# Editing an antibody Fv against IscA

The target was the Fe-S cluster assembly iron-binding protein IscA from Catenuloplanes.

Target sequence: MFMVTGNAAEVIRRLAERERAPSGAGLRIAADPRAGELTVGLSPRPSQGDTVLQAGGAYLFLCPVALQALDDKALDATMTEDGDVDFVMADQPR

Starting Fv, with each chain numbered sequentially: VH: QITLKESGPTLVKPTQTLTLTCTVSGFALSSSIINWIRQPPGKALEWLGVIYVLDGTRYNAAFMSRLTITKDNSKNQVVLTMNNMDPVDTATYYCARERKFNGRKRFDYWGQGTLVTVSS VL: DIQMTQSPSSLSASVGDRVTITCKASQDISDDLAWYQQKPGKAPKLLIYDATTLRTGVPDRFSGSGYGTDFTFTISSLQPEDIATYFCQQFDGLPLTFGQGTKLEIK

Predicted complex (target, then binder):
């Protein structure tokens, strides 16, 4: 099952505040199955077909392809002093 | 500190296969998008291709039949293979990290580049 | 393929001058445009992305403007360390394409 770390949840919350996103906004993760491309960004709402996850007060929206591709992964994140965000997809412990 | 470094042969004979390795440090390759770009001496940059987070690849159609990009996340390495080299392929070859968020993209870090000369 | 055409191809200016370089896309690329500085023997350095957003740490004498097909890069007061070649690059579609560059020299 895809997991979200406390760091990632905090970063998503801070990002939503910085961008003045509407209530219920979250991090959307989508994949293009033809290219194998993973896209990440803030979305005001889930798209049709998304799985909605809630972790640590943050929302995540995963398209079906992304959910399947990330099933055994964890989302981690850091925010630099300059406000740049670095999201990391890591293996889960055990 | 974020770095990318290209390594491989600096001299290749016509018809040979070029293999270049981009070794990355300071960030997780498994969550990163890496592009290969080249610059012939005195000419514009030319995009060669990209490998995405989920290992999908896209190639410039002008080179697509000759290019392969692969990666090994455990070694922090992205490998470019280019078949059937010709003297016109003489260029400095770069790997670059693509950042993508909210559909907005940029190449924020580049390797120093490696000059590959193709001659007999 | 999206063609990126820069003007001028070379430019000579004095320290303190305002410098303007233009880049034209062969089709609408919205604001998916970046500007790079490349000094001799070095890799390109990102200055501006999304047409107008200055990368953190880049001096504010550099700026970008434009949307759609016509883009402008400006150095408000040229400094000696700004000697370089400058490129635009579009991120709207594959293959990614670059302008041919503008070589900037100090007279």
């Amino acid at each position: 099952m895809f997991m979200v770390t406390g760091n990632a949840a905090e970063v998503i919350r801070r990002l939503a505040e910085r961008e003045r996103a509407p209530s219920g906004a979250g991090l959307r993760i989508a994949a293009d199955p033809r290219a194998g491309e993973l896209t990440v960004g803030l979305s005001p709402r889930p798209s049709q077909g998304d799985t909605v996850l809630q972790a640590g007060g943050a929302y995540l929206f995963l398209c079906p392809v992304a959910l399947q591709a990330l099933d055994d992964k964890a989302l981690d994140a850091t925010m630099t002093e300059d406000g740049d965000v670095d999201f990391v997809m890591a293996d889960q412990p055990r | 500190q974020i770095t990318l470094k290209e390594s491989g042969p600096t001299l290749v004979k016509p018809t040979q296969t070029l293999t270049l390795t981009c070794t990355v440090s300071g960030f997780a390759l498994s969550s990163s998008i890496i592009n290969w770009i080249r610059q012939p001496p005195g000419k514009a940059l030319e995009w060669l291709g990209v490998i995405y987070v989920l290992d999908g690849t896209r190639y410039n159609a002008a080179f697509m039949s000759r290019l392969t990009i692969t990666k090994d996340n455990s070694k922090n390495q992205v490998v470019l293979t280019m078949n059937n080299m010709d003297p016109v392929d003489t260029a400095t070859y770069y790997c670059a990290r693509e950042r993508k968020f909210n559909g907005r993209k940029r190449f924020d870090y580049w390797g120093q580049g490696t000059l590959v000369t193709v001659s007999s | 393929d999206i063609q990126m055409t820069q003007s001028p191809s070379s430019l000579s200016a004095s320290v303190g001058d305002r410098v303007t370089i233009t880049c034209k896309a062969s089709q609408d690329i919205s604001d998916d445009l970046a500007w790079y500085q490349q000094k001799p023997g070095k890799a390109p350095k990102l200055l501006i992305y999304d047409a107008t957003t200055l990368r953190t740490g880049v001096p504010d004498r550099f700026s970008g403007s434009g949307y759609g097909t016509d883009f402008t890069f400006t150095i408000s007061s040229l400094q000696p360390e700004d000697i370089a070649t400058y490129f635009c690059q579009q991120f709207d579609g594959l293959p990614l394409t670059f302008g041919q560059g503008t070589k900037l020299e100090i007279k």

None of these antibodies was made or assayed, so every structure and binding effect is a prediction.

1. Heavy-chain Tyr52Glu, Arg99Met and Lys100His together made predicted affinity fall sharply. In the starting design, Tyr52 had rested against target Ala35 and Glu37, Arg99 had grazed target Asp86, and Lys100 had formed a salt bridge with target Glu37. The variant could not be placed reliably, but removing a positive partner of that glutamate while adding a nearby acid was probably unfavorable.

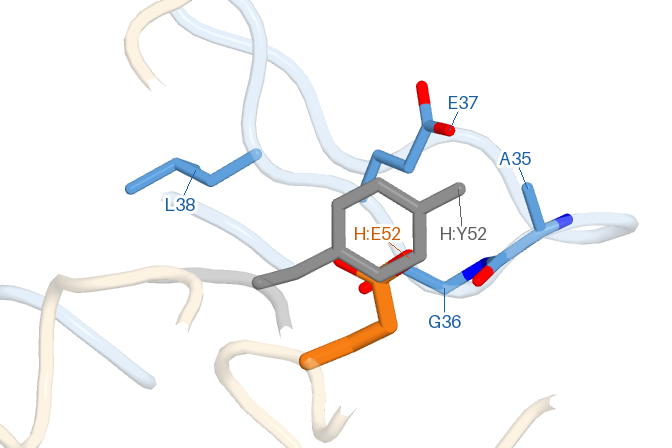
Heavy-chain Tyr52Glu, with the old side chain gray, the new one orange, and target Ala35 to Leu38 blue. These views use one predicted model apiece and draw its polar contacts as dashes; the text follows the consensus of the predictions, so the two can differ.

2. With heavy-chain Tyr52Phe, Arg99Pro and Asn102Arg, the Fv was predicted to bind far more weakly than the start. Asn102 had hydrogen-bonded to the backbone of target Val40 and Leu42. No dependable complex emerged; proline may have distorted CDR-H3, though the edits could not be judged separately.

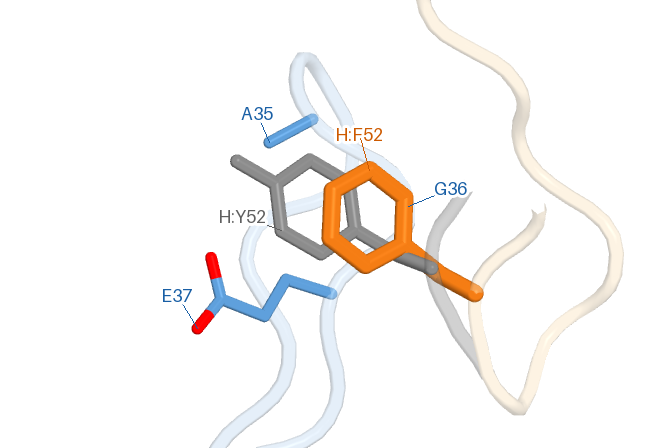
Heavy-chain Tyr52Phe beside target Ala35, Gly36 and Glu37.

3. Heavy-chain Tyr52Gly alone was expected to reduce affinity. The resulting binding geometry was uncertain, but glycine has no side chain to cover target Ala35 and Glu37, and it may also have loosened CDR-H2.

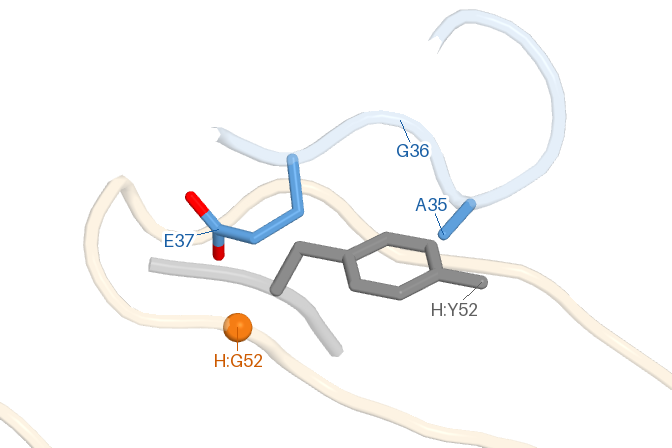
Heavy-chain Tyr52Gly with target Ala35, Gly36 and Glu37.

4. Heavy-chain Tyr52His, Arg99Trp and Phe101Trp left the design much less likely to bind, by the model. Phe101 had occupied a hydrophobic patch formed by target Leu15, Leu27, Val40, Gly41 and Phe87. Tryptophan might have been too bulky there, but with several edits and no trustworthy structure, that was conjecture. The starting design remained the current lead.

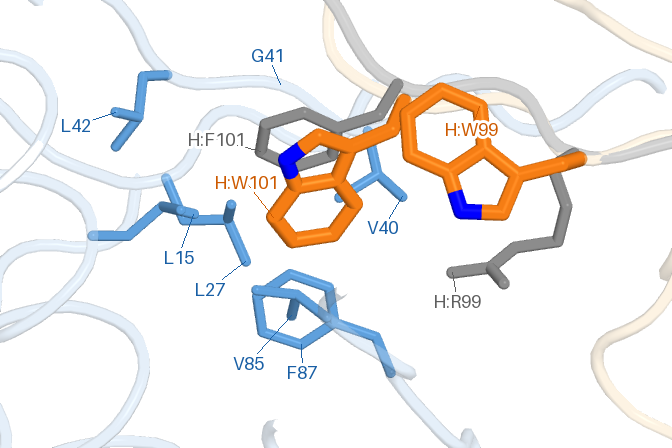
Heavy-chain Phe101Trp and Arg99Trp overlaid on the earlier pose, near target Leu15, Val40, Val85 and Phe87.

5. After heavy-chain Asp55Ser and Arg99Tyr, predicted affinity rose. Position 55 only brushed target Gly36, before and after. Where Arg99 had made little contact, Tyr99 lay against target Asp84 and hydrogen-bonded to the backbone of target Val85. Heavy-chain Arg106 also gained a salt bridge to target Asp84, while heavy-chain Leu54 lost contact with target Ala69. The contacts pointed toward the tyrosine, although neither edit was tried alone. Both entered the current lead.

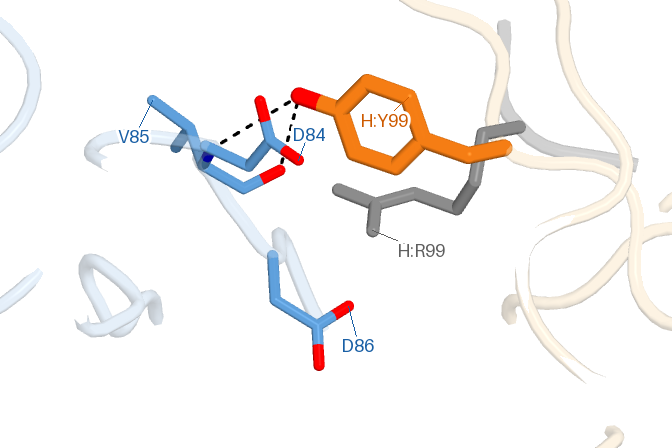
Heavy-chain Arg99Tyr beside target Asp84, Val85 and Asp86.

6. Heavy-chain Leu54Ala, Ser55Lys and Arg106Thr were expected to give a much weaker binder. Leu54 had nestled against target Gly36 and Leu38, and Arg106 had paired with target Asp84. The model found no convincing arrangement, but alanine offers less hydrophobic surface and threonine cannot form a salt bridge, so two separate attachments plausibly suffered.

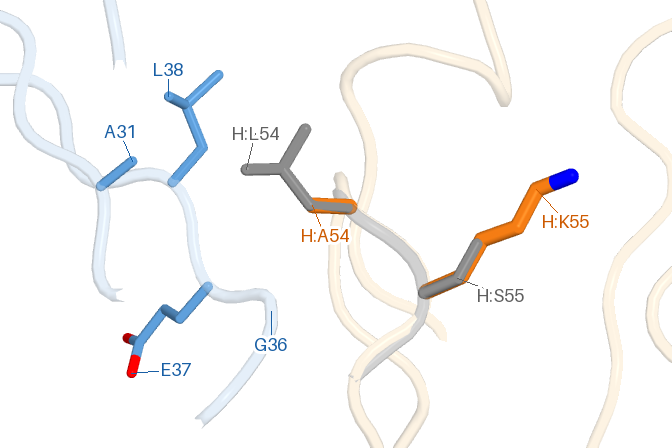
Heavy-chain Leu54Ala and Ser55Lys overlaid on the earlier pose, near target Gly36, Glu37 and Leu38.

7. Heavy-chain Ala28Pro left predicted affinity essentially unchanged. Proline pressed against target Val88, which alanine had only skimmed. Heavy-chain Leu54 regained target Ala69 and light-chain Thr56 hydrogen-bonded to target Asp82, but heavy-chain Tyr99 lost its packing against target Asp84. The gains and the loss may have canceled, and the edit was not kept.

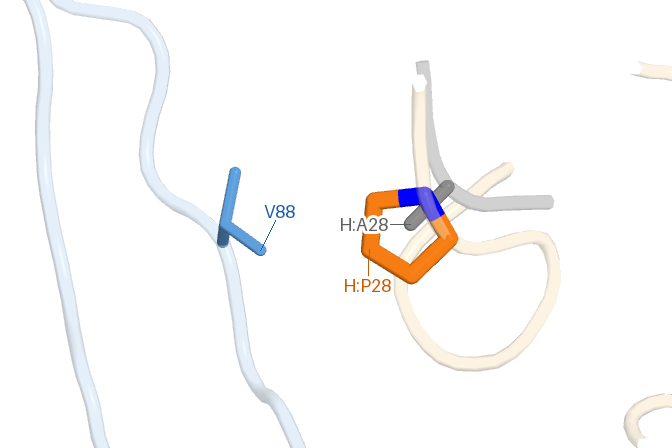
Heavy-chain Ala28Pro next to target Val88.

8. The variant with heavy-chain Leu54Phe and Arg106Lys was predicted to bind more weakly than the current lead. Lysine preserved the salt bridge to target Asp84. Phe54 touched target Leu38 and Leu70 but gave up the backbone hydrogen bond and packing with target Gly36, and heavy-chain Val53 came away from target Leu38. The larger ring seemed to shift the loop, though a cost from lysine could not be excluded.

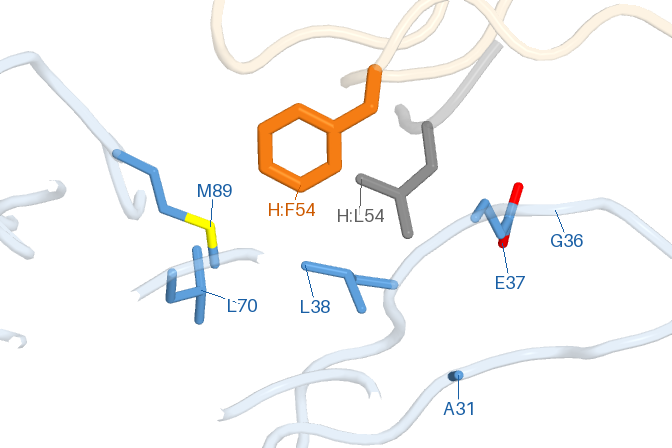
Heavy-chain Leu54Phe among target Gly36, Leu38 and Leu70.

9. Predicted affinity fell with heavy-chain Gly56Leu. A backbone hydrogen bond to target Gly36 gave way to simple packing. Heavy-chain Leu54 also lost its hold on target Gly36, as did heavy-chain Val53 on target Leu38. Glycine allows close approaches and backbone angles that other residues resist, which this turn probably needed.

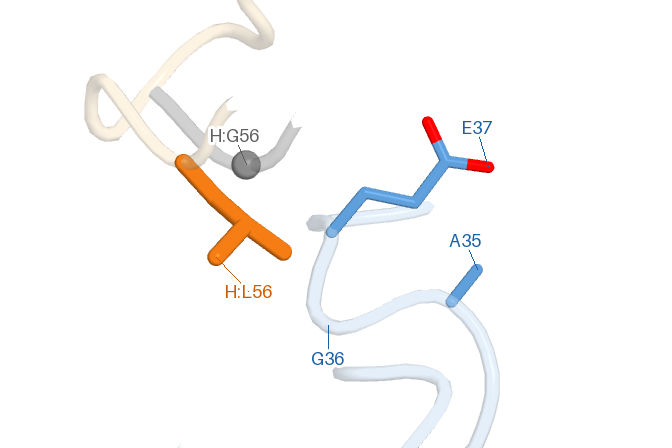
Heavy-chain Gly56Leu beside target Ala35, Gly36 and Glu37.

10. Heavy-chain Ser31Asp, Tyr52Asn and Arg106His were expected to reduce affinity greatly. Ser31 had touched target Val88 and hydrogen-bonded to the backbone of target Met89, Tyr52 had covered target Glu37, and Arg106 had bridged to target Asp84. The new contacts could not be established, but adding an acid and removing a positive charge likely suited this acidic surface poorly.

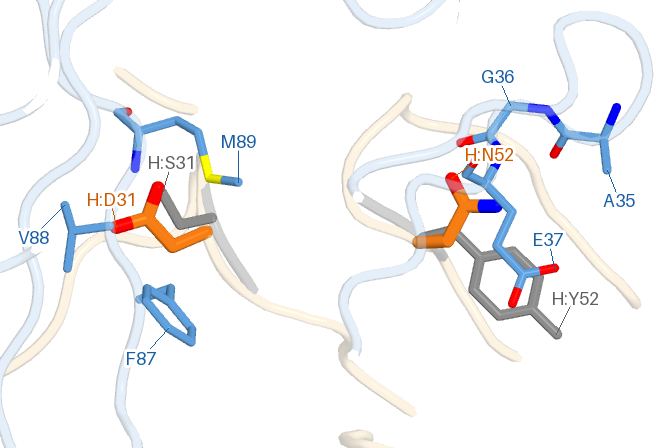
Heavy-chain Ser31Asp and Tyr52Asn overlaid on the earlier pose, near target Glu37, Val88 and Met89.

11. With heavy-chain Ser30Asn, the Fv was predicted to bind more tightly. Serine had scarcely reached target Met89, whereas asparagine hydrogen-bonded to its backbone. The slightly longer polar side chain presumably closed the gap. This step changed only one residue, so the gain belonged to Asn30, which joined the current lead.

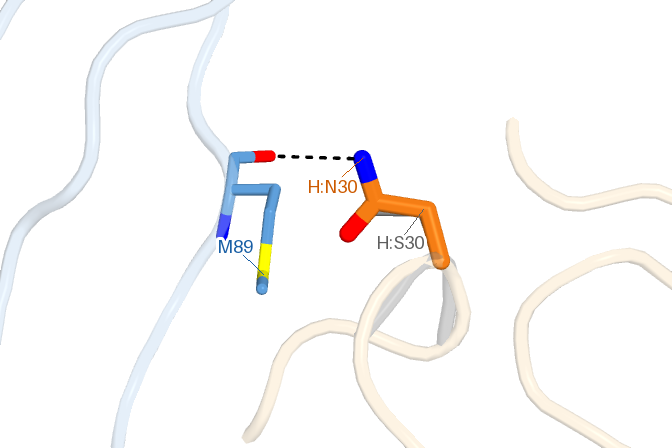
Heavy-chain Ser30Asn next to target Met89.

12. Heavy-chain Tyr52Met, Asn102Ser and Asp108Asn were expected to enhance affinity. Met52 still lay against target Glu37, and Ser102 kept the hydrogen bonds to the backbone of target Val40 and Leu42. Asp108 had lacked a stable contact, while Asn108 grazed target Asp84, so removing the charge may have eased repulsion. Elsewhere, heavy-chain Leu54 met target Glu37, heavy-chain Phe101 reached target Leu42, and the backbone bond from heavy-chain Gly56 to target Gly36 reappeared. No single edit could be credited, and all three were carried forward.

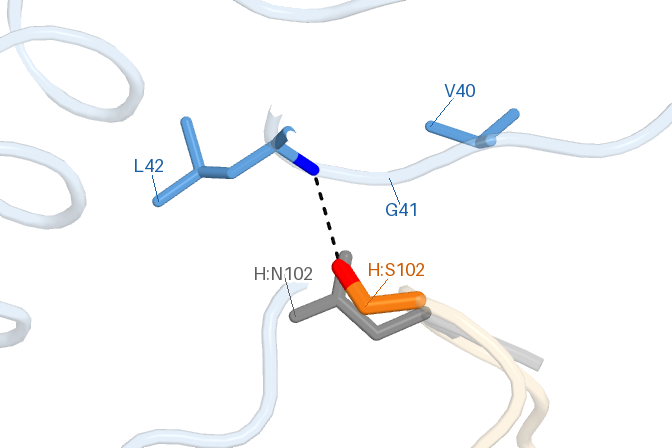
Heavy-chain Asn102Ser along target Val40, Gly41 and Leu42.

13. Heavy-chain Met52Tyr and Phe101Leu gave a design predicted to bind about as tightly as the current lead. Tyrosine covered target Glu37 as methionine had. Leu101 retained target Leu15, Val40 and Phe87 but no longer reached target Leu27, Gly41 or Leu42. Covering part of the hydrophobic patch may have sufficed, unless the two edits offset each other. Neither was adopted.

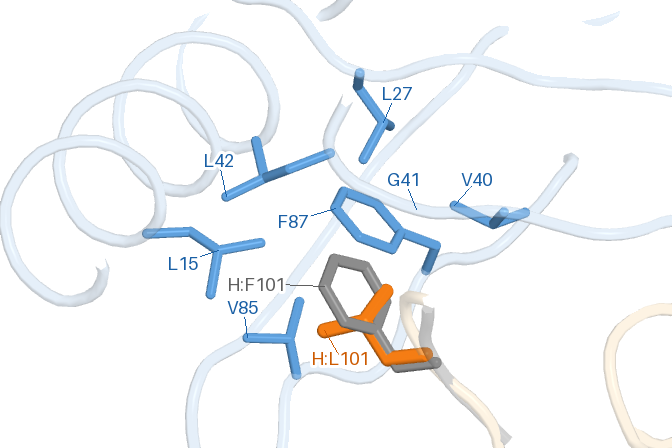
Heavy-chain Phe101Leu among target Leu15, Leu27, Val40 and Phe87.

14. Heavy-chain Met52Gly with light-chain Asp92Tyr made binding less likely, by the model. Light-chain position 92 had no lasting target contact in either form. Heavy-chain Gly52 merely brushed target Gly36, and target Glu37 lost its packing against heavy-chain positions 52 and 54 and ended up near heavy-chain Glu98. Lost packing and charge repulsion were the likely causes, consistent with the outcome for glycine in step 3.

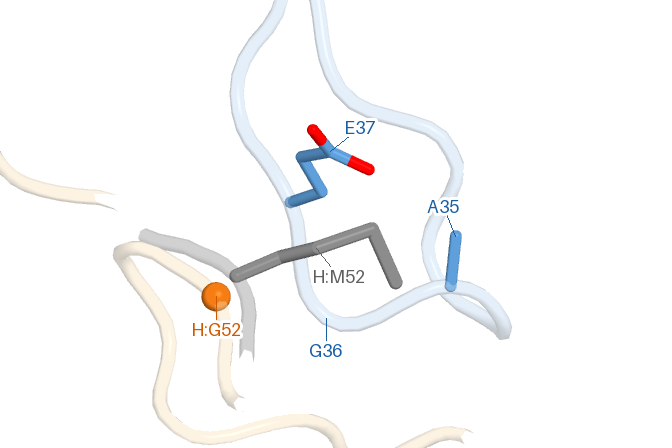
Heavy-chain Met52Gly beside target Ala35, Gly36 and Glu37.

15. Predicted affinity held roughly steady with heavy-chain Met52Leu. Leucine took over the contact with target Glu37, suggesting that this position needed a sizeable, largely nonpolar side chain more than one exact shape. The current lead kept methionine.

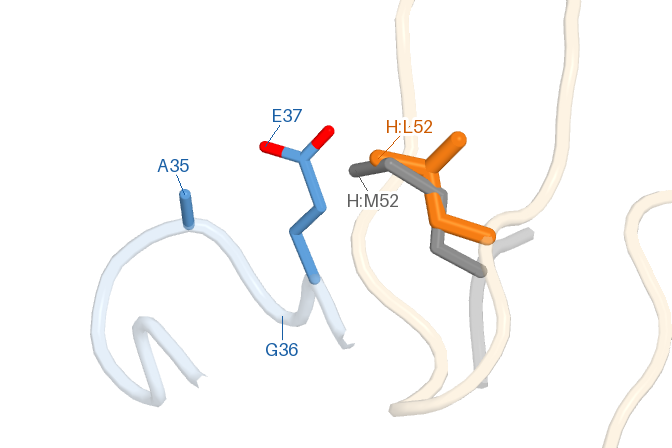
Heavy-chain Met52Leu with target Ala35, Gly36 and Glu37.

16. Heavy-chain Arg97His, Tyr99Asn and Phe101Thr were expected to produce a far weaker binder. Arg97 had formed a salt bridge with target Asp86, Tyr99 had lain along target Asp84 and Val85, and Phe101 had filled the hydrophobic patch. The variant had no well-defined binding mode, probably because CDR-H3 surrendered a charge and two aromatic rings at once.

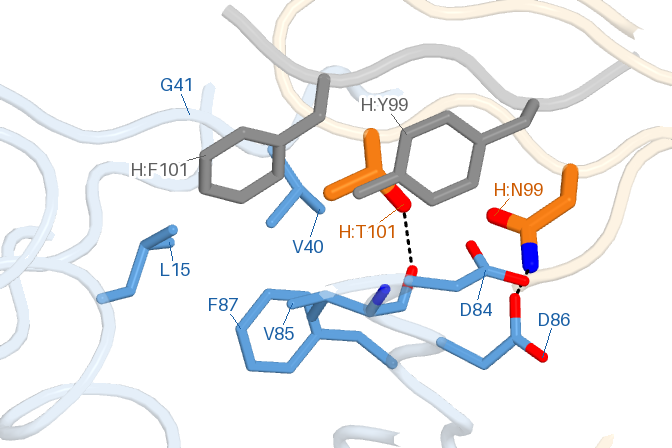
Heavy-chain Phe101Thr and Tyr99Asn near target Leu15, Val40 and Asp84 to Phe87.

The best design came from step 12 and was predicted to bind far more tightly than the start. It carried heavy-chain Ser30Asn, Tyr52Met, Asp55Ser, Arg99Tyr, Asn102Ser and Asp108Asn.

Final sequence: VH: QITLKESGPTLVKPTQTLTLTCTVSGFALNSSIINWIRQPPGKALEWLGVIMVLSGTRYNAAFMSRLTITKDNSKNQVVLTMNNMDPVDTATYYCAREYKFSGRKRFNYWGQGTLVTVSS VL: DIQMTQSPSSLSASVGDRVTITCKASQDISDDLAWYQQKPGKAPKLLIYDATTLRTGVPDRFSGSGYGTDFTFTISSLQPEDIATYFCQQFDGLPLTFGQGTKLEIK

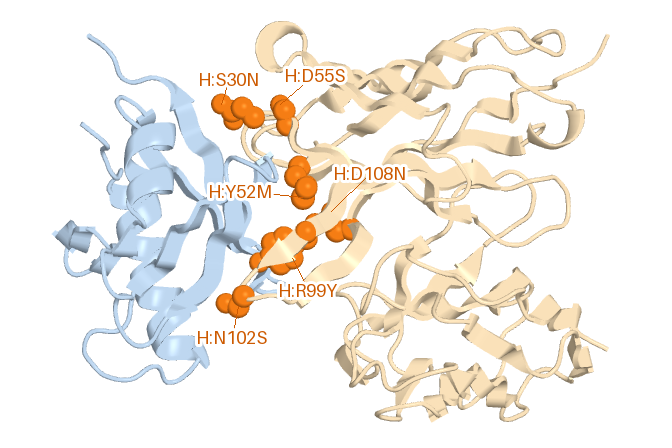
The final complex, with the target pale blue, the Fv pale orange, and side chains that differ from the start as orange spheres.

Overall, the predictions favored a binder that covered IscA's hydrophobic patch, hydrogen-bonded to its exposed backbone and met its acids with positive charges. In heavy-chain CDR-H3, that meant a hydrophobic residue at 101 (phenylalanine, or possibly leucine), tyrosine at 99, and serine or asparagine at 102. Heavy-chain Arg97, Lys100 and Arg106 paired with target Asp86, Glu37 and Asp84, respectively.

In heavy-chain CDR-H2, the model preferred methionine, leucine or tyrosine at 52 against target Glu37, with Val53, Leu54 and Gly56 fitting closely along target Gly36 to Leu38. The small polar heavy-chain residues Asn30 and Ser31 bonded to the backbone of target Met89 and Phe87, while light-chain Thr56 rested on target Asp82.

The predictions argued against glycine at heavy-chain 52, leucine at 56 and probably phenylalanine at 54. Adding acids or removing the salt-bridging residues also looked unfavorable, although that evidence came only from combined edits.